# Computational Sequence Edits to a Nanobody Against a DUF1064 Domain-Containing Protein

The target is a bacterial DUF1064 domain-containing protein, and the binder is a 117-residue nanobody (VHH). The structures and binding outcomes below are all computed from modelled complexes of the two chains; none is measured.

Target sequence: MIALKPSMRMRALGRLKQGERNKTEIAYEDDVLKPAMQAGEVLWYAFEPWKIRIGKNCFYTPDYAVLSRNGQLECHEVKGHPRIFMDDAKVKVRAASAVMPFRFLVAFPIPKNEGGGWRTVEY

Starting binder sequence: QVQLVESGGGLVQAGGSLRLSCAASGITFSSYSVAWYRQDPGKQRALVARIDYYAELEYDDSVKGRFTISRDNAKNTVHLQMNSLKPEDTAVYYCNALRWSTYSAYWGQGTQVTVSS

Predicted structure:
Amino acid sequence: MIALKPSMRMRALGRLKQGERNKTEIAYEDDVLKPAMQAGEVLWYAFEPWKIRIGKNCFYTPDYAVLSRNGQLECHEVKGHPRIFMDDAKVKVRAASAVMPFRFLVAFPIPKNEGGGWRTVEY
Amino acid sequence: QVQLVESGGGLVQAGGSLRLSCAASGITFSSYSVAWYRQDPGKQRALVARIDYYAELEYDDSVKGRFTISRDNAKNTVHLQMNSLKPEDTAVYYCNALRWSTYSAYWGQGTQVTVSS
Repeated sequence: MIALKPSMRMRALGRLKQGERNKTEIAYEDDVLKPAMQAGEVLWYAFEPWKIRIGKNCFYTPDYAVLSRNGQLECHEVKGHPRIFMDDAKVKVRAASAVMPFRFLVAFPIPKNEGGGWRTVEY
Repeated sequence: QVQLVESGGGLVQAGGSLRLSCAASGITFSSYSVAWYRQDPGKQRALVARIDYYAELEYDDSVKGRFTISRDNAKNTVHLQMNSLKPEDTAVYYCNALRWSTYSAYWGQGTQVTVSS
């Protein structure tokens, strides 16, 4: 379990090497995380700041770590479509959820012909 | 399906007023934090005004005393009354609805506000 101060959480340790955001992750950050931070609903977030050991030589790197206004740590995984959320990725999210006291959310864009926006599924 | 539709933008002379409206279908604004953002070319969207579901208000310092956000739950609309407009208020204005507990987020298409000197 990680207990963070807001200023320390803003400097939380990332991966040894930060990966490049794909277009879907950029859109999620721009449409959801940045506005939530500006509104005070999110206190801090970082892209891929750590990896989580979920078993022997088995690790899971969430796309985002998020600190919500109520002090809850969350891991957000961003996927382009629910149908392509592969079984092995789902297993890793569930395994991480079982060993860490964080909320684990998977975010999906809603197609424009269905109104657009974003929705999540919690694990 | 969810839609946010902005209206009320346009061209106005400095010192004038505009009233922006955002109408929602598919969600009930009273369950959301609803906000107006502005976007200048090449920049990120910046908060202008927000009203949360407790009706608490937040304004950017540059618009305090000039702009007023309000919500009409009966019509499921949110408004931005923009008074004493200045040329620097020229931007595209977007309506945003965010429910933080689920991270459900919706954006309108934007409405242009242009303030001439």

Residues are numbered sequentially along each chain, not by an antibody scheme.

The modelled site on the target combines a helical stretch (Y28 to A39), the loop residues G40, E41 and V42, strand residues including E74, H76, L105 and W118, and a glycine-rich loop at G115 to G117. It therefore offers nonpolar surface interspersed with acidic side chains.

The starting binder meets this site mainly through CDR3. Its Y103 sits among target residues V32, V42, E74, H76 and L105 and hydrogen-bonds to E74. Binder L98 lies against A36, W100 against E41, and Y106 against I110 and G117. The backbones of binder S101, T102 and A105 hydrogen-bond to target R103, T120 and W118. From the framework, R45 forms a salt bridge with D31, while the side chains of Y37 and W107 hydrogen-bond to the backbones of P35 and D31. In CDR2, R50 rests on A39. This binder is the first baseline.

## Trial 1: N96T and L98D

Shown here is the binder carrying N96T and L98D, both in CDR3, which is predicted to underperform the baseline by a wide margin. The baseline stays as it is. Before the edits, L98 packs against target A36, while N96 has no steady contact. Afterwards, neither new residue is placed reliably. Aspartate probably suits the nonpolar surface of A36 poorly, but the paired edits leave the separate effects unresolved.

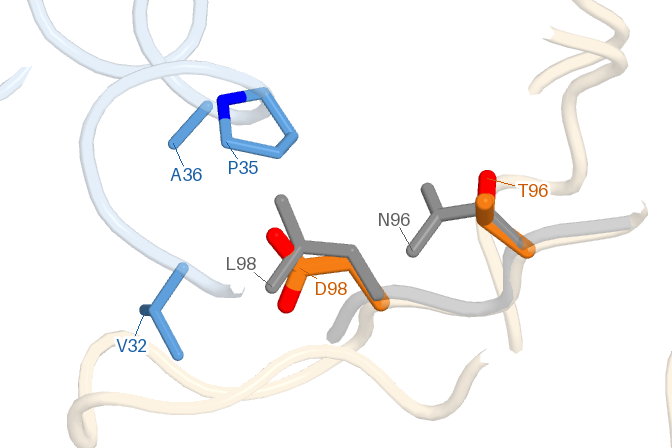
Close-up of N96T and L98D laid onto the earlier design's pose, with the old side chains gray, the new ones orange, and target residues V32, P35 and A36 blue. These views use one predicted model apiece and draw its polar contacts as dashes; a bond that most other predictions lack is treated as absent in the text.

## Trial 2: L98Y and Y106I

Relative to the baseline, L98Y and Y106I together are predicted to weaken association with the target greatly, and they are not kept. Both residues are in CDR3. L98 starts against target A36, and Y106 against I110 and G117; the model gives no dependable placement for either replacement. Both new side chains are still largely nonpolar, so loss of nonpolar character alone is an unlikely cause. The trial cannot show which edit does the harm.

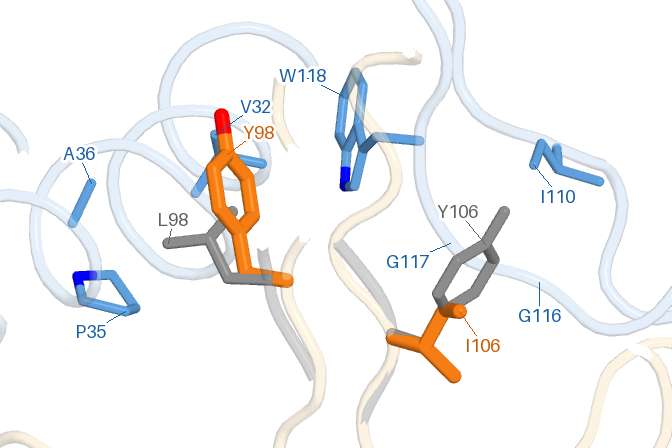
Close-up of L98Y and Y106I laid onto the earlier design's pose, with target residues including A36, I110, G117 and W118.

## Trial 3: S104A

Curator note: with S104A in place, the binder is predicted to bind the target better, and the edited design becomes the baseline. Residue 104 is in CDR3, where the original serine only grazes target W118. Alanine makes the same marginal contact. The edit removes a small polar group beside a large aromatic residue, which may be mildly favorable, but the nearly unchanged contacts do not explain the gain.

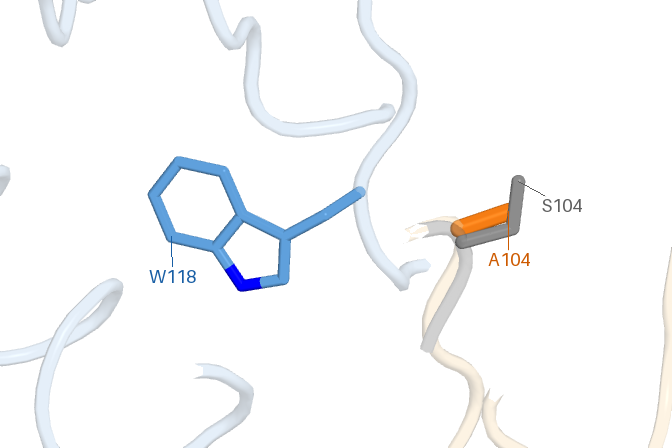
Close-up of S104A beside target residue W118.

## Trial 4: L98R

Shown here is the binder carrying L98R, which is predicted to fall far short of the baseline. The edit is dropped. In the baseline, CDR3 residue L98 packs against target A36; the arginine that replaces it has no reliably modelled position. A long, positively charged side chain is probably a poor substitute for leucine against a small nonpolar residue. Here the edit stands alone, so the predicted loss can be assigned to position 98.

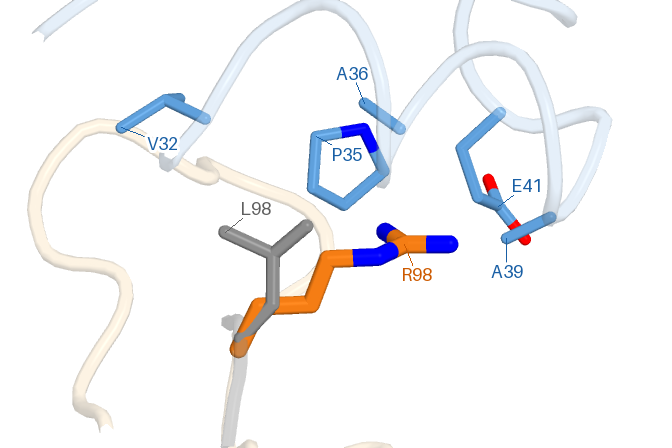
Close-up of L98R laid onto the earlier design's pose, with target residues V32, P35, A36, A39 and E41.

## Trial 5: Y103W

Relative to the baseline, Y103W is predicted to weaken association with the target greatly, so the baseline does not change. The original CDR3 tyrosine packs among target V32, V42, E74, H76 and L105 while hydrogen-bonding to E74. With tryptophan, the model no longer supports a trustworthy arrangement. Tryptophan keeps the aromatic character but is larger and lacks the tyrosine hydroxyl, so aromaticity alone appears insufficient here.

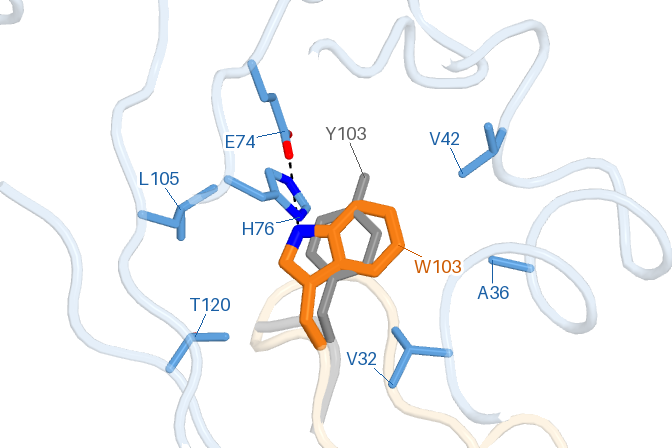
Close-up of Y103W among target residues including V32, V42, E74, H76 and L105.

## Trial 6: W100S

Curator note: with W100S in place, the binder is predicted to bind the target better. The edit is carried forward into a new baseline. Position 100, in CDR3, faces target E41, and both the original tryptophan and the new serine pack against it. Serine thus keeps the listed contact with a much smaller, polar side chain. A plausible reason for the gain is that a compact residue suits this position better than a bulky aromatic one.

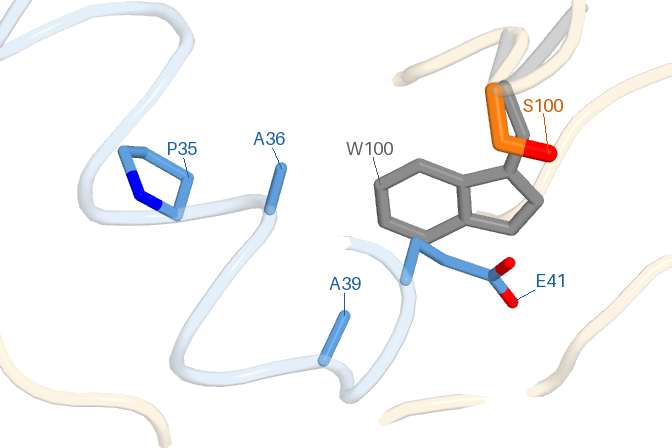
Close-up of W100S near target residues P35, A36, A39 and E41.

## Trial 7: Y106R

Shown here is the binder carrying Y106R, which is predicted to underperform the baseline. The baseline is retained. In CDR3, Y106 packs against target I110. Arginine gives up that contact, and its side chain instead hydrogen-bonds to the backbone of target G116. The new polar interaction apparently does not compensate for the lost packing, perhaps because a charged side chain is less suited than an aromatic one to nonpolar I110.

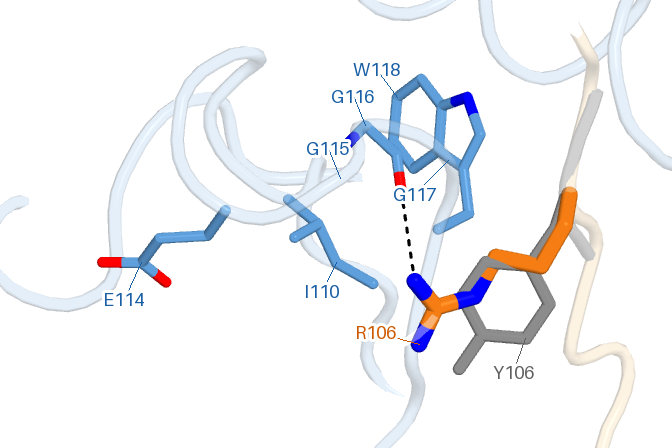
Close-up of Y106R near target residues including I110, G116 and G117.

## Trial 8: T102L

Relative to the baseline, T102L is predicted to weaken association with the target greatly, and it is set aside. This CDR3 residue hydrogen-bonds to target T120 through its own backbone, and that bond persists with leucine. The model even shows added packing by other binder residues: L98 on P35, Y103 on L105 and A105 on V32. These contacts do not explain the loss. The edit does replace a polar side chain with a larger nonpolar one, which may be unfavorable here.

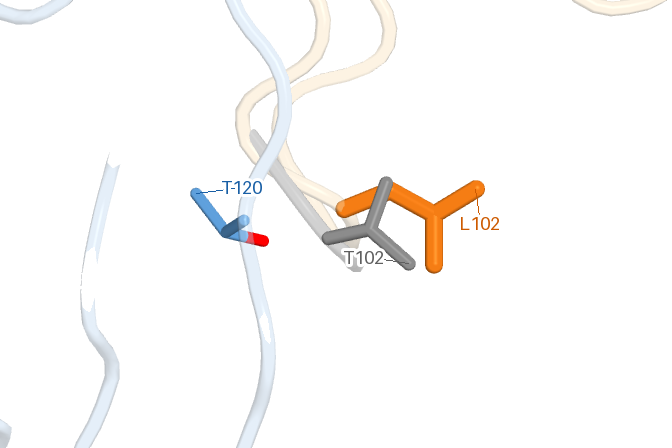
Close-up of T102L beside target residue T120.

## Trial 9: E58D

Curator note: with E58D in place, the binder is predicted to bind the target better, and this version becomes the baseline. Residue 58 is in CDR2. The original glutamate makes only slight contact with target Q38 and A39, and the shorter aspartate makes slight contact with Q38 alone. The negative charge is unchanged. Elsewhere, binder Y103 gains packing against L105, which may contribute, but the local contacts do not account for the improvement.

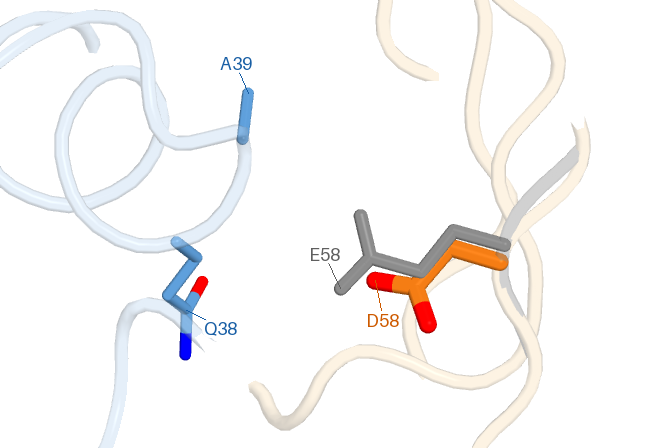
Close-up of E58D near target residues Q38 and A39.

## Trial 10: Y103E

Shown here is the binder carrying Y103E, which is predicted to perform far worse than the baseline. The edit is rejected. The CDR3 tyrosine it replaces packs against target V32, V42, E74, H76 and L105 and hydrogen-bonds to E74. Glutamate yields no credible placement. It removes the aromatic ring and brings a negative charge toward acidic E74, a combination likely to be unfavorable.

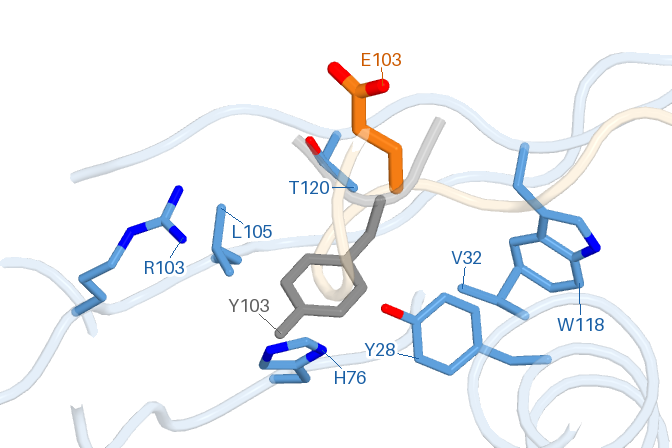
Close-up of Y103E laid onto the earlier design's pose, with target residues including V32, H76, L105 and W118.

## Trial 11: S100N

Relative to the baseline, S100N is predicted to weaken association with the target, so serine remains at this CDR3 position. Serine packs against target E41. Asparagine does the same and adds a hydrogen bond to E41, yet the predicted outcome is worse. The extra contact therefore does not translate into a gain. Asparagine is larger than serine, and its added size may be a disadvantage here.

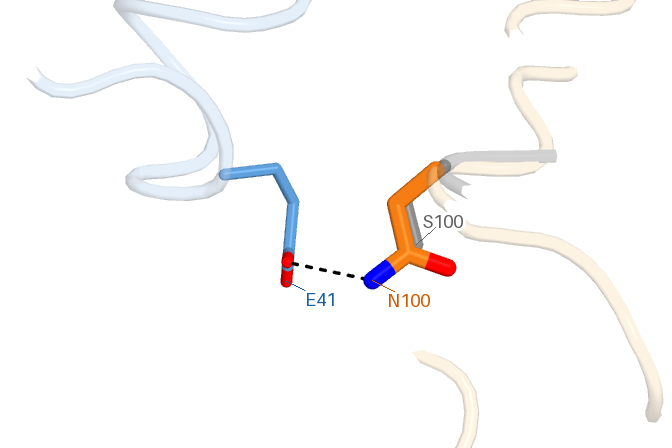
Close-up of S100N beside target residue E41.

## Trial 12: Y54E and S100W

Curator note: with Y54E and S100W in place, the binder is predicted to bind the target worse, and the baseline stands. In CDR2, position 54 has no steady target contact before or after the edit. In CDR3, S100 packs against target E41, whereas W100 reaches A36, A39 and E41. Binder Y37 meanwhile loses its packing on Q38. The broader contact made by tryptophan brings no net benefit, in keeping with a preference for a small residue at 100, although Y54E may also contribute.

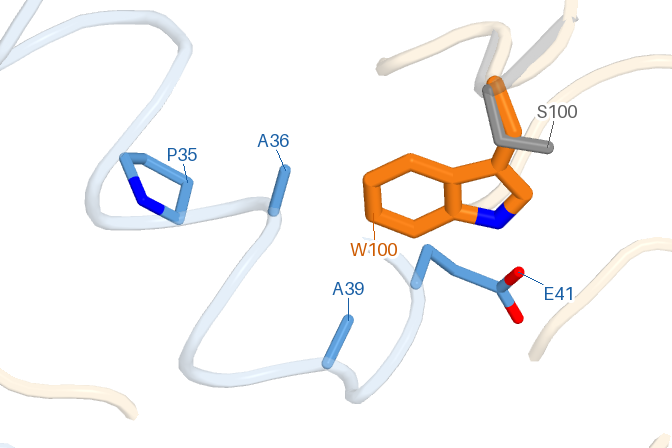
Close-up of S100W near target residues P35, A36, A39 and E41.

## Trial 13: R50S and Y103K

Shown here is the binder carrying R50S and Y103K, which is predicted to underperform the baseline severely. Neither edit is kept. In CDR2, R50 packs on target A39; in CDR3, Y103 packs among V32, V42, E74, H76 and L105 and hydrogen-bonds to E74. The model places neither replacement with confidence. Lysine has a charge opposite to that of E74 but lacks the aromatic ring, which may matter more. The share due to R50S remains unknown.

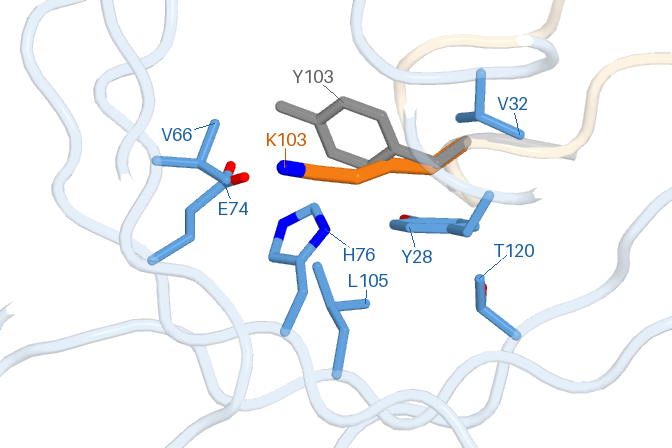
Close-up of Y103K laid onto the earlier design's pose, with target residues including V32, E74, H76 and L105.

## Trial 14: N96A

Relative to the baseline, N96A is predicted to weaken association with the target greatly, and the baseline is unchanged. N96, in CDR3, makes only slight contact with target D31 and P35, and the alanine has no dependable modelled position. Alanine removes the polar amide group, so a polar side chain may be needed here. Even so, such slight contacts do not explain so large a loss.

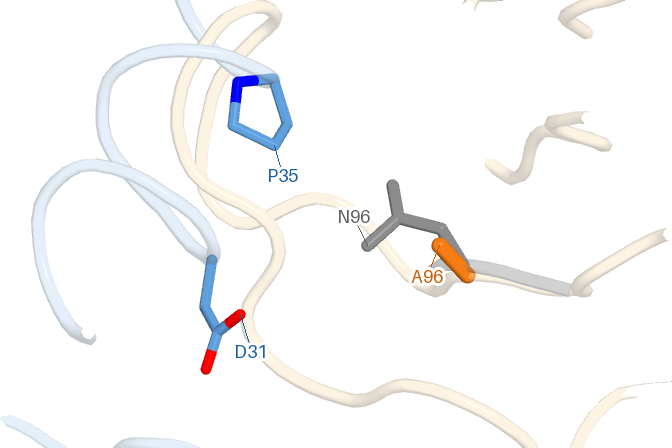
Close-up of N96A laid onto the earlier design's pose, with target residues D31 and P35.

## Trial 15: N96D and L98G

Curator note: with N96D and L98G in place, the binder is predicted to bind the target far worse. Both CDR3 edits are discarded. N96 initially grazes target D31 and P35, and L98 packs against A36; neither replacement has a steady contact, and the binder adopts a different pose. Glycine lacks the nonpolar side chain that leucine offers to A36, a likely contributor. The effect of N96D cannot be separated from it.

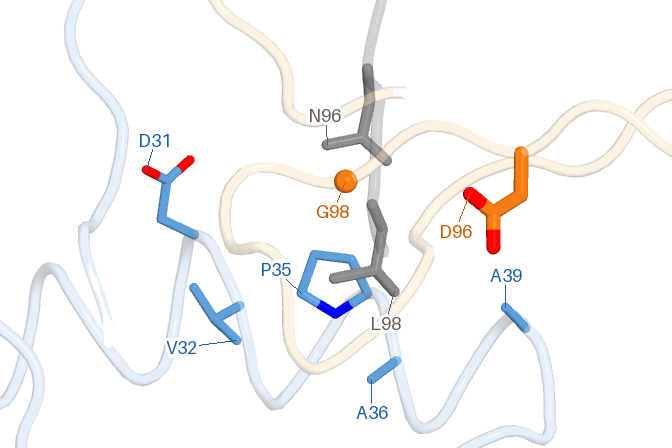
Close-up of N96D and L98G near target residues D31, V32, P35, A36 and A39.

## Trial 16: D58K and A105S

Shown here is the binder carrying D58K in CDR2 and A105S in CDR3, which is predicted to outperform the baseline. Both edits are carried forward. D58 only grazes target Q38, whereas the K58 side chain hydrogen-bonds to the Q38 backbone. At 105, the backbone-to-backbone hydrogen bond with W118 is preserved. Elsewhere, binder S33 gains packing and a hydrogen bond with E41, and E56 gains a salt bridge with R69; R50 loses its packing on A39, and S100 its packing on E41. Lysine's longer side chain may help it engage Q38, but the two edits' contributions cannot be separated.

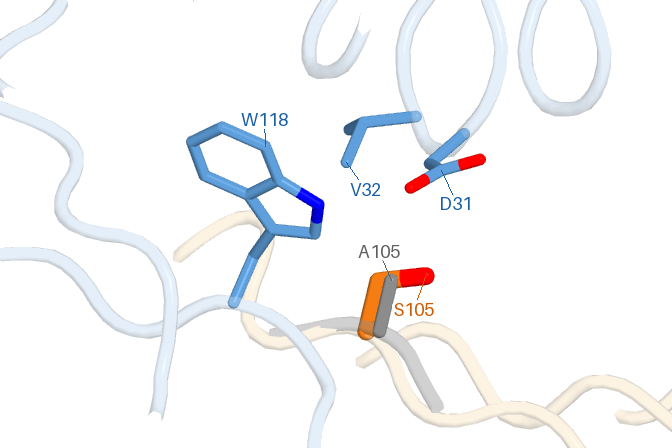
Close-up of A105S near target residues D31, V32 and W118.

## Final design

The design from trial 16 is the overall best, and it is predicted to bind far better than the starting binder. It differs from the start by E58K, W100S, S104A and A105S.

Final binder sequence: QVQLVESGGGLVQAGGSLRLSCAASGITFSSYSVAWYRQDPGKQRALVARIDYYAELKYDDSVKGRFTISRDNAKNTVHLQMNSLKPEDTAVYYCNALRSSTYASYWGQGTQVTVSS

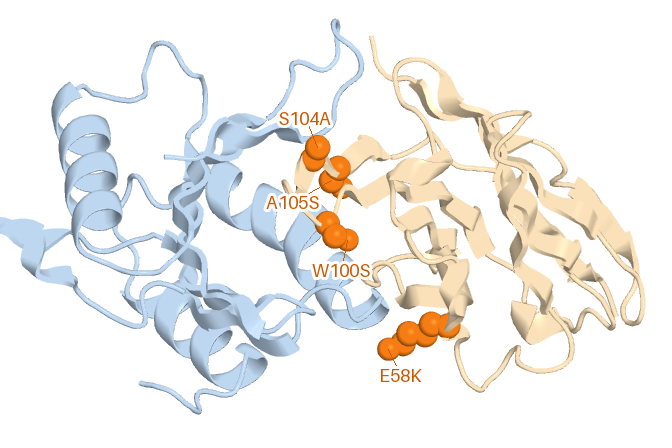
The whole final complex, with the target pale blue, the binder pale orange, and the side chains that differ from the start shown as orange spheres.

## What this target wants from a binder

The predictions favor a CDR3 centered on Y103, whose aromatic ring and hydroxyl suit the mixed surface formed by target V32, V42, E74, H76 and L105. Tryptophan and glutamate each fail there alone, and lysine fails alongside R50S. At 98, leucine against A36 is favored: arginine alone is strongly unfavorable, while aspartate, tyrosine and glycine also do poorly, though only in paired edits.

Position 100 favors compact serine near E41 over asparagine or tryptophan, even when the larger residues make more contacts. Tyrosine at 106 is favored over arginine against I110. Asparagine at 96 and threonine at 102 are also best retained, although their contacts do not explain why. At 104, alanine is preferred to serine.

In CDR2, lysine at 58 is promising through its bond to the Q38 backbone, but its benefit is not isolated from that of A105S. The final model also includes framework contacts from Y37, R45 and W107 to P35, D31 and Q38; these positions are never varied, so their importance is untested. Overall, the predictions advise against placing charge at 98, 103 or 106, adding bulk at 100, or judging an edit by its number of contacts alone.